Tuning a minibinder against a Duganella PAS domain protein

An arginine stands out on the helical surface of our target, the PAS domain S-box-containing protein from Duganella. It offers a binder both a charged tip to pair with and a long stem to lean against. We approach it with an 85-residue minibinder. All structures and binding outcomes here come from computation, and none has been measured.

The target sequence: MTNAFAFPAYVEISQVMDWLQDETGEPLLGSDTELRDIIALMPHPLFIKNSQSQVVMMNQACEALWGVSSAEAVGTNGSAHLPPEQIKLLRQHDLHAFASNRTCIDEAYVWNKVRQGMGWLLTYKRPTYRRDGTPHLLICSAIDITERKQKEAALEQALEQTRQVAAQQRDAMESQHRRLALDTQDNLAQNLLALKLDITMLHARTGEQQPLLHERAAQAMETLNASISAVRDIINELHPATLELGLSAAIEWQLQQMARRQGLQYRLLIPHDSATLDQQQTSAVYHVVQAGLHYLVAGASQLQVELDLQPARLTITLSSDHAGTGDTTPLYAMQERLATLGGTLAVAARSLQITI

The starting binder: MRYLREKYGEEAVLRMYREIHELAQRILDLSPEEQRRRFLEYIRENGFKDDQLNYLLTRVELSFPPEDGIHDFLHEAIVEYAMSR

This is the structural model for those sequences.
Amino acid sequence: MTNAFAFPAYVEISQVMDWLQDETGEPLLGSDTELRDIIALMPHPLFIKNSQSQVVMMNQACEALWGVSSAEAVGTNGSAHLPPEQIKLLRQHDLHAFASNRTCIDEAYVWNKVRQGMGWLLTYKRPTYRRDGTPHLLICSAIDITERKQKEAALEQALEQTRQVAAQQRDAMESQHRRLALDTQDNLAQNLLALKLDITMLHARTGEQQPLLHERAAQAMETLNASISAVRDIINELHPATLELGLSAAIEWQLQQMARRQGLQYRLLIPHDSATLDQQQTSAVYHVVQAGLHYLVAGASQLQVELDLQPARLTITLSSDHAGTGDTTPLYAMQERLATLGGTLAVAARSLQITI
Amino acid sequence: MRYLREKYGEEAVLRMYREIHELAQRILDLSPEEQRRRFLEYIRENGFKDDQLNYLLTRVELSFPPEDGIHDFLHEAIVEYAMSR
């Protein structure tokens, strides 16, 4: 792509000098010394090479960039300040620029004397040619972009660390929810159901012969059923019991709950259910499917899940009769979780495909 | 449930859950009377004790929506079995 350093098509310096005249017709730039002062005062590093990659001219900004004087650099091919391998690389870039007959942009990791170390240099190179078409001069402009590269790398690292912390917190919360659900099953749900059994037997044994006790037992069962229903909902919100039976059972349960709560219809297709997953893998995949279904459910009247669970490859397809929401937050979470499982997510307007 | 896993072993407890869940799914479309009969038959064949029966009921209660009614029919089968002992 062309950039701001591209020169206009081939205006002669003599023509520019004619345009820069005072009100008496005298050139505003009356000598080579004045033109040199303009180039020297430019804040942007500028240098010129010949067709043999030898430096012909450098302005003050370029001297400051490289930490060498024009007197040291002129006539050299970079040997005043660069090692031979880097000189060879930059010459290859110069030859490419002459072959292309356009402004070329190069990034190079090169030694810098001021820095006393390696740095990133962005260089714009514009070839010129003699009247017979042979290469003449290479007009170059350079920018030290080392600080920009370092800031980009630091940001990337900070983002990765943030993702790792978030994943650790998610895993810890899921583990705690599982533990709480199991404890609630063992200590509360089972006790309520055992109590329900006892009350049912009391109700059966009192019959019409003890009508006041019979009615009290019926009332107690109603209250107990409400409590059991509340506990069931809490347990399954934390960690569905069907996860112990495997992924297919858990997904079917989830679809049933979503259909009931949201008034939608669902279809579950299981071409293969032959993969063996450990408990951690099963829970991870379940939560990815859950996130995908929540993404697709907005405005949907039908959901479909296809579970192709083979030992070599798990393929799970989630589909809706309506396009997903504009909120892509669940998709990022799904992609991150799948990456830790060695899997991928393919997104379409009305479907998501999970491959592991 | 920790008590049950310690008493009977984790594998046996998981097998109980798997078996009752599979049975419930197979009979879900049958009549209520046939669902009760099939549950009662399964319970009698295995001779489950009270703690195992409570576990089975808990798992079906947690694994199926209330609208199916299947946990009620399991409950009724358990009551019938318990009263017949």

That arginine is the target's R232. In the starting model it forms a salt bridge with binder E61 and touches binder L62 and P66. The binder's fourth helix also covers target L193, its fifth runs along target L197, T200 and M201, and its second meets target A241, E244 and L245. Each mutant is compared with the parent, meaning the best design so far, and every edit is in the binder.

Consider the M83F mutant: does binding to the target drop?

Prediction: No, it holds steady. In the fifth helix, M83 rests against target A204 and R205. The stiffer phenylalanine lies against target M201 instead, while binder N54 loses its contact and backbone hydrogen bond with target A194. The gain and losses may roughly cancel, and the parent keeps M83.

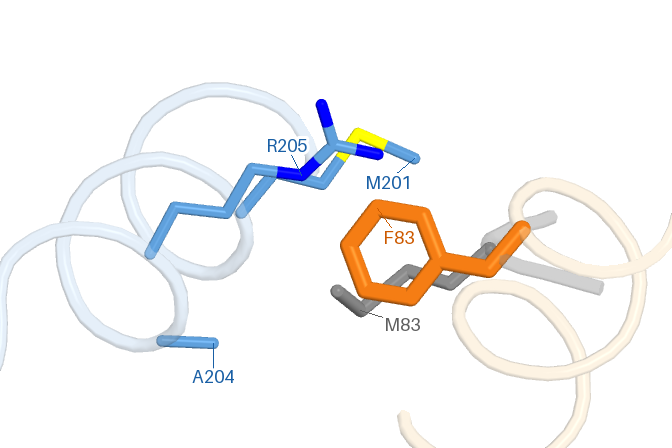
M83F beside target M201, A204 and R205, with the old side chain in gray, the new one in orange and target residues in blue. Only one of the repeated predictions is pictured each time, with dashes for its possible hydrogen bonds; a bond that most other predictions lack is treated as absent in the text.

Suppose we introduce S63Q: what happens to binding?

Prediction: Binding decreases. S63, in the fourth helix, only grazes target T242 and W253. Glutamine settles against T242 and adds a backbone hydrogen bond with W253, and binder E61 gains a salt bridge to target K196. However, E61 loses contact with target I228, as does binder L62 with target A241. The longer side chain may disturb neighbouring packing that is worth more than the new bonds. S63 stays.

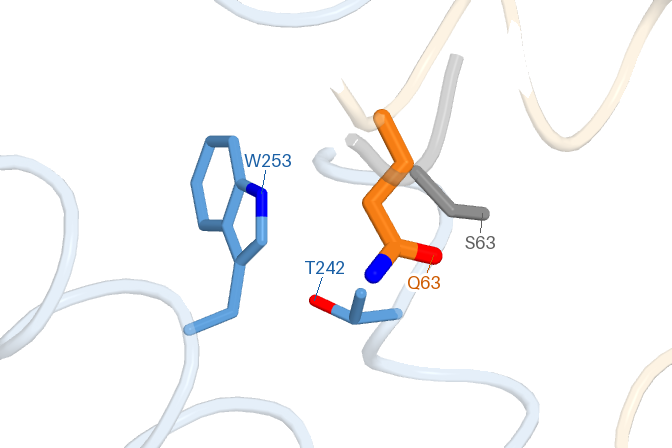
S63Q with target T242 and W253.

How would you sum up the effect of L14Q on binding?

Prediction: Essentially unaltered binding. L14, in the second helix, sits at the fringe of target E244. Glutamine donates a hydrogen bond to that residue's backbone, but such a bond may do little more than replace one with water. The edit is not carried forward.

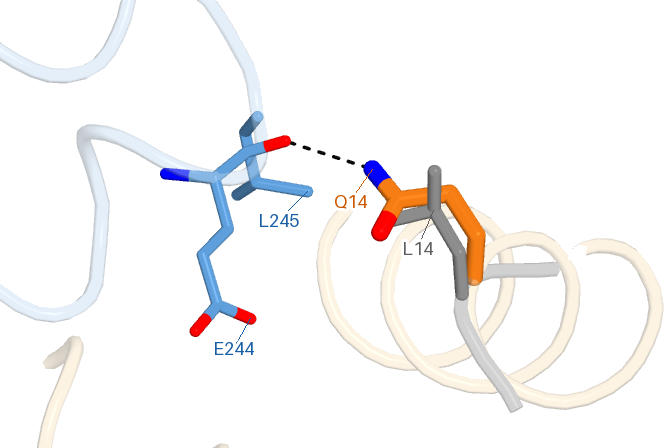
L14Q with target E244 and L245.

What is the binding outcome of E67V?

Prediction: No meaningful shift. E67, in the loop between the fourth and fifth helices, makes only glancing contact with target R260, and valine does the same. With so little engagement, the negative charge seems to matter little. The parent is unchanged.

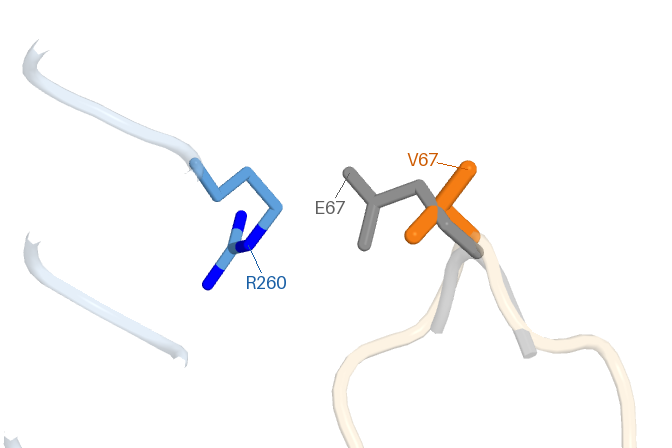
E67V with target R260.

Following H21Y, how does the mutant compare with the parent?

Prediction: It binds better. H21, in the second helix, lies against target L245. Tyrosine preserves that contact and extends to target A249. Leucine and alanine present a nonpolar surface, which the larger aromatic ring plausibly covers more fully than histidine can. The H21Y mutant becomes the parent.

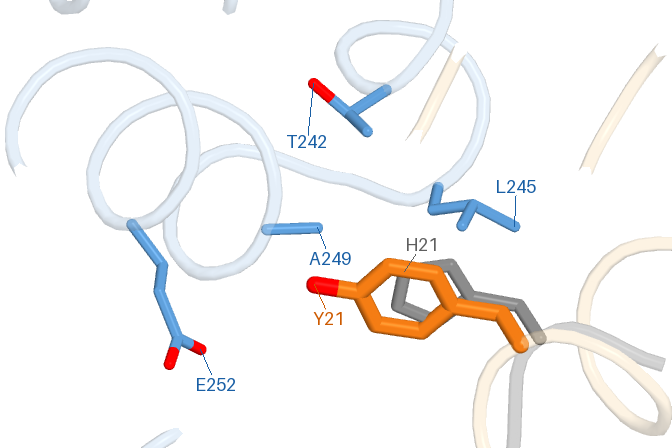
H21Y with target T242, L245, A249 and E252.

Now judge E61L: does binding drop?

Prediction: No, it stays about level. E61, in the fourth helix, touches target L193 and I228 and pairs its charge with target R232. Leucine cannot form that salt bridge, yet it fits against the same residues. Elsewhere, binder T58 gains contact with target Q185, and binder M83 loses target A204. Nonpolar packing appears able to stand in for the charge pair. The parent retains E61.

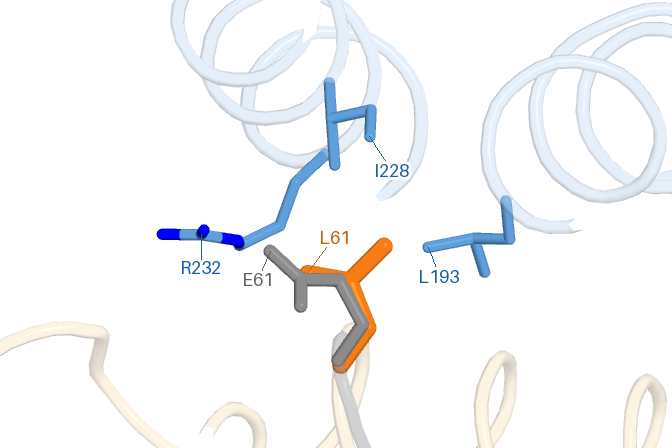
E61L with target L193, I228 and R232.

If we introduce E67V on the parent carrying Y21, what happens to binding?

Prediction: Binding stays put. In this parent, E67 does rest against target R260 and forms a salt bridge with it, whereas valine has no lasting contact with the target. The bridge therefore seems to contribute little, perhaps because a charge pair on a loop competes with water. The edit is again left behind.

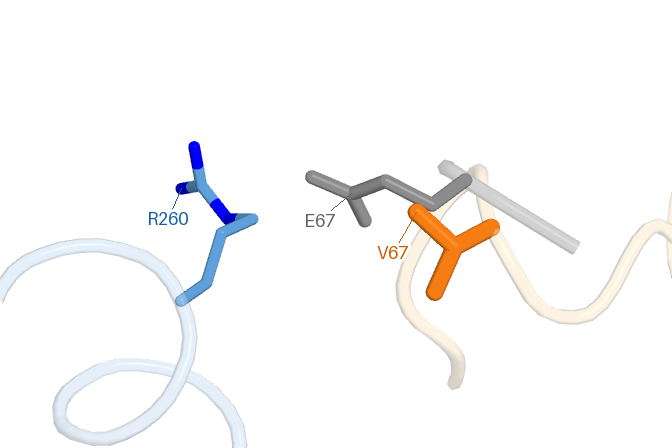
E67V in the Y21 parent, with target R260.

What does R18K do to binding?

Prediction: Much the same binding. R18, in the second helix, just brushes target L245. Lysine keeps the positive charge and sits more closely against that leucine, and binder M83 picks up contact with target R205. These additions are apparently too modest to matter, so R18 remains.

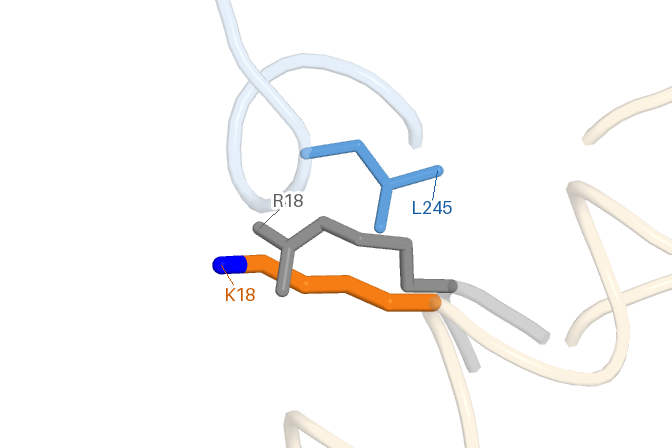
R18K with target L245.

What outcome do you expect for R59L?

Prediction: No appreciable change in binding. R59, in the fourth helix, hydrogen-bonds to target Q185 and forms a salt bridge with target E244. Leucine gives up both and only skims Q185. Binder T58 gains contact with target A189, while binder Y17 loses target E244 and binder M83 loses target A204. The contacts do not readily explain why these losses are tolerated. The parent keeps R59.

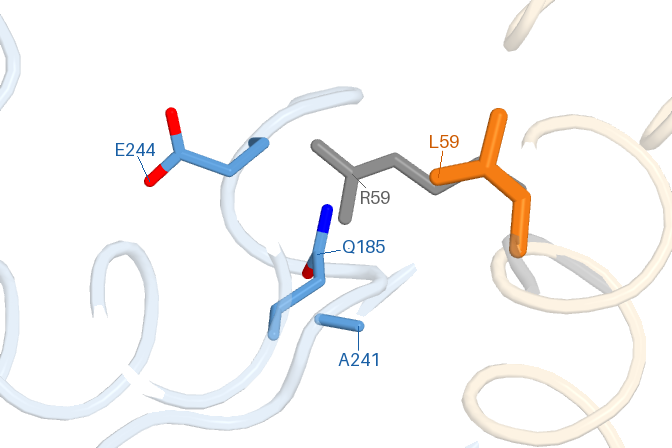
R59L with target Q185, A241 and E244.

After R18Q, how does binding compare with that of the parent?

Prediction: The mutant binds comparably. Glutamine, like lysine before it, makes fuller contact with target L245 than arginine does, this time without a charge. Since all three residues fare alike, neither the charge nor the closer approach seems decisive at position 18. The edit is set aside.

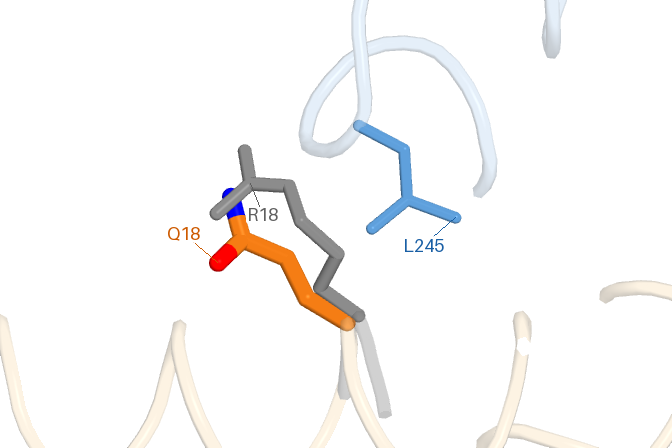
R18Q with target L245.

Take the A82L mutant: does binding to the target drop?

Prediction: No, it climbs. A82, in the fifth helix, already touches target M201, and leucine has the same partner. The likely difference is the extent of that contact: alanine offers only a methyl group, while leucine can bury more of methionine's flexible, nonpolar side chain. A82L joins H21Y in the new parent.

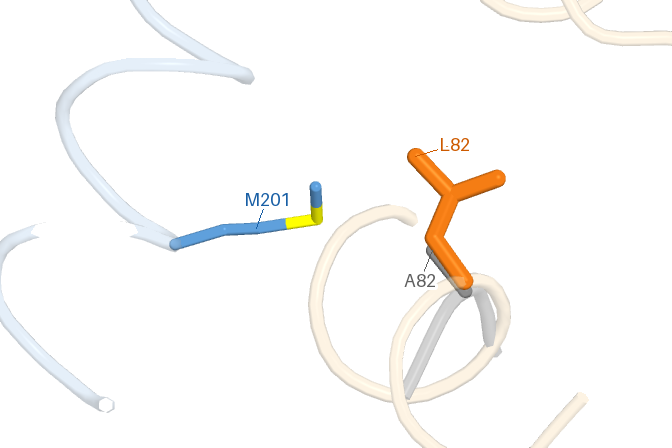
A82L with target M201.

Say we make Y17F: what happens to binding?

Prediction: Binding decreases sharply. Y17, in the second helix, lies against target A241 and L245 and hydrogen-bonds to the backbone of target A241 and T242. Phenylalanine lacks only the hydroxyl, yet it holds no consistent contact with the target, and the binder moves to a different position in the model. This suggests that the hydroxyl's bonds help fix the placement of the whole binder. Y17 stays.

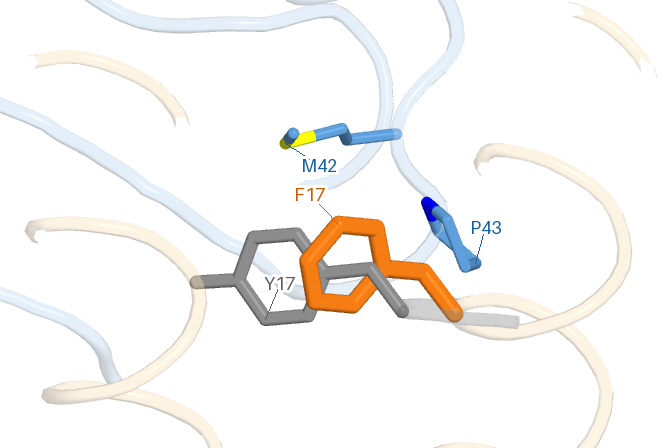
Y17F with target M42 and P43, the old binder superimposed on the new pose.

How would you summarise the consequence of H71F?

Prediction: Reduced binding. At this position in the fifth helix, neither histidine nor phenylalanine keeps in touch with the target. The only change noted elsewhere is a new contact between binder M83 and target R205, so the contacts leave the decline unexplained. The parent keeps H71.

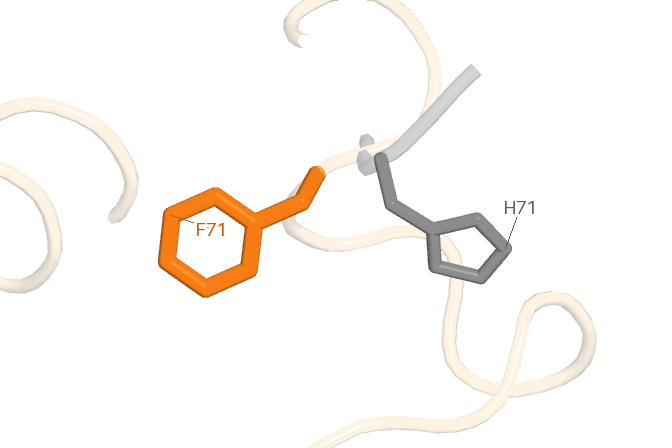
H71F with the old binder superimposed on the new pose and no target residue near enough to draw.

The best design overall carries H21Y and A82L, and it is predicted to bind better than the starting binder, with a confidently modelled interface.

Its sequence: MRYLREKYGEEAVLRMYREIYELAQRILDLSPEEQRRRFLEYIRENGFKDDQLNYLLTRVELSFPPEDGIHDFLHEAIVEYLMSR

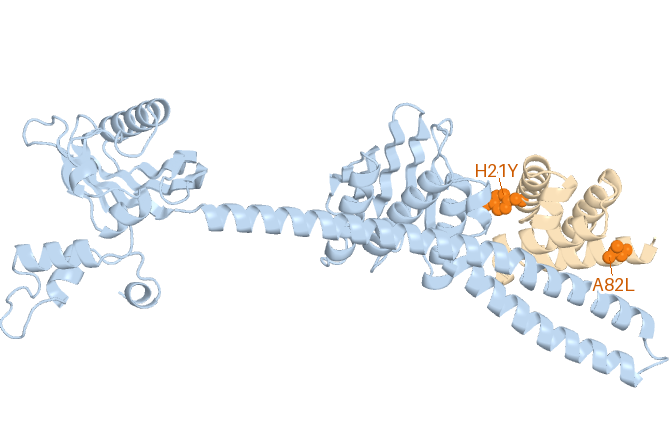
The whole final complex, with the target in pale blue, the binder in pale orange and the side chains changed by H21Y and A82L as orange spheres.

So what does this target want from a binder? The predictions favor a tyrosine at binder position 17, where a hydroxyl can reach the backbone of target A241 and T242. They also favor fuller coverage of nonpolar patches, with tyrosine at 21 against target L245 and A249, and leucine at 82 against target M201.

Between these sites, the modelled interface runs through the binder's fourth and fifth helices. Nonpolar L57, I78 and V79 cover target L193, L197 and T200, and binder L62 fits among target Q185, R232, I235 and A241. The binder's polar N54 hydrogen-bonds to the target backbone at Q190 and A194, and its H75 to target T200. None of these binder positions is varied, so their preferences are inferred from contacts alone. Position 61 accepts either glutamate or leucine against target L193, I228 and R232, and the salt bridges from binder positions 59, 61 and 67 each appear dispensable when removed singly.

The predictions argue most strongly against removing the hydroxyl at 17, and also against glutamine in place of the small serine at 63 or phenylalanine at 71. They give little reason to chase an extra hydrogen bond for its own sake, especially where it costs existing nonpolar packing.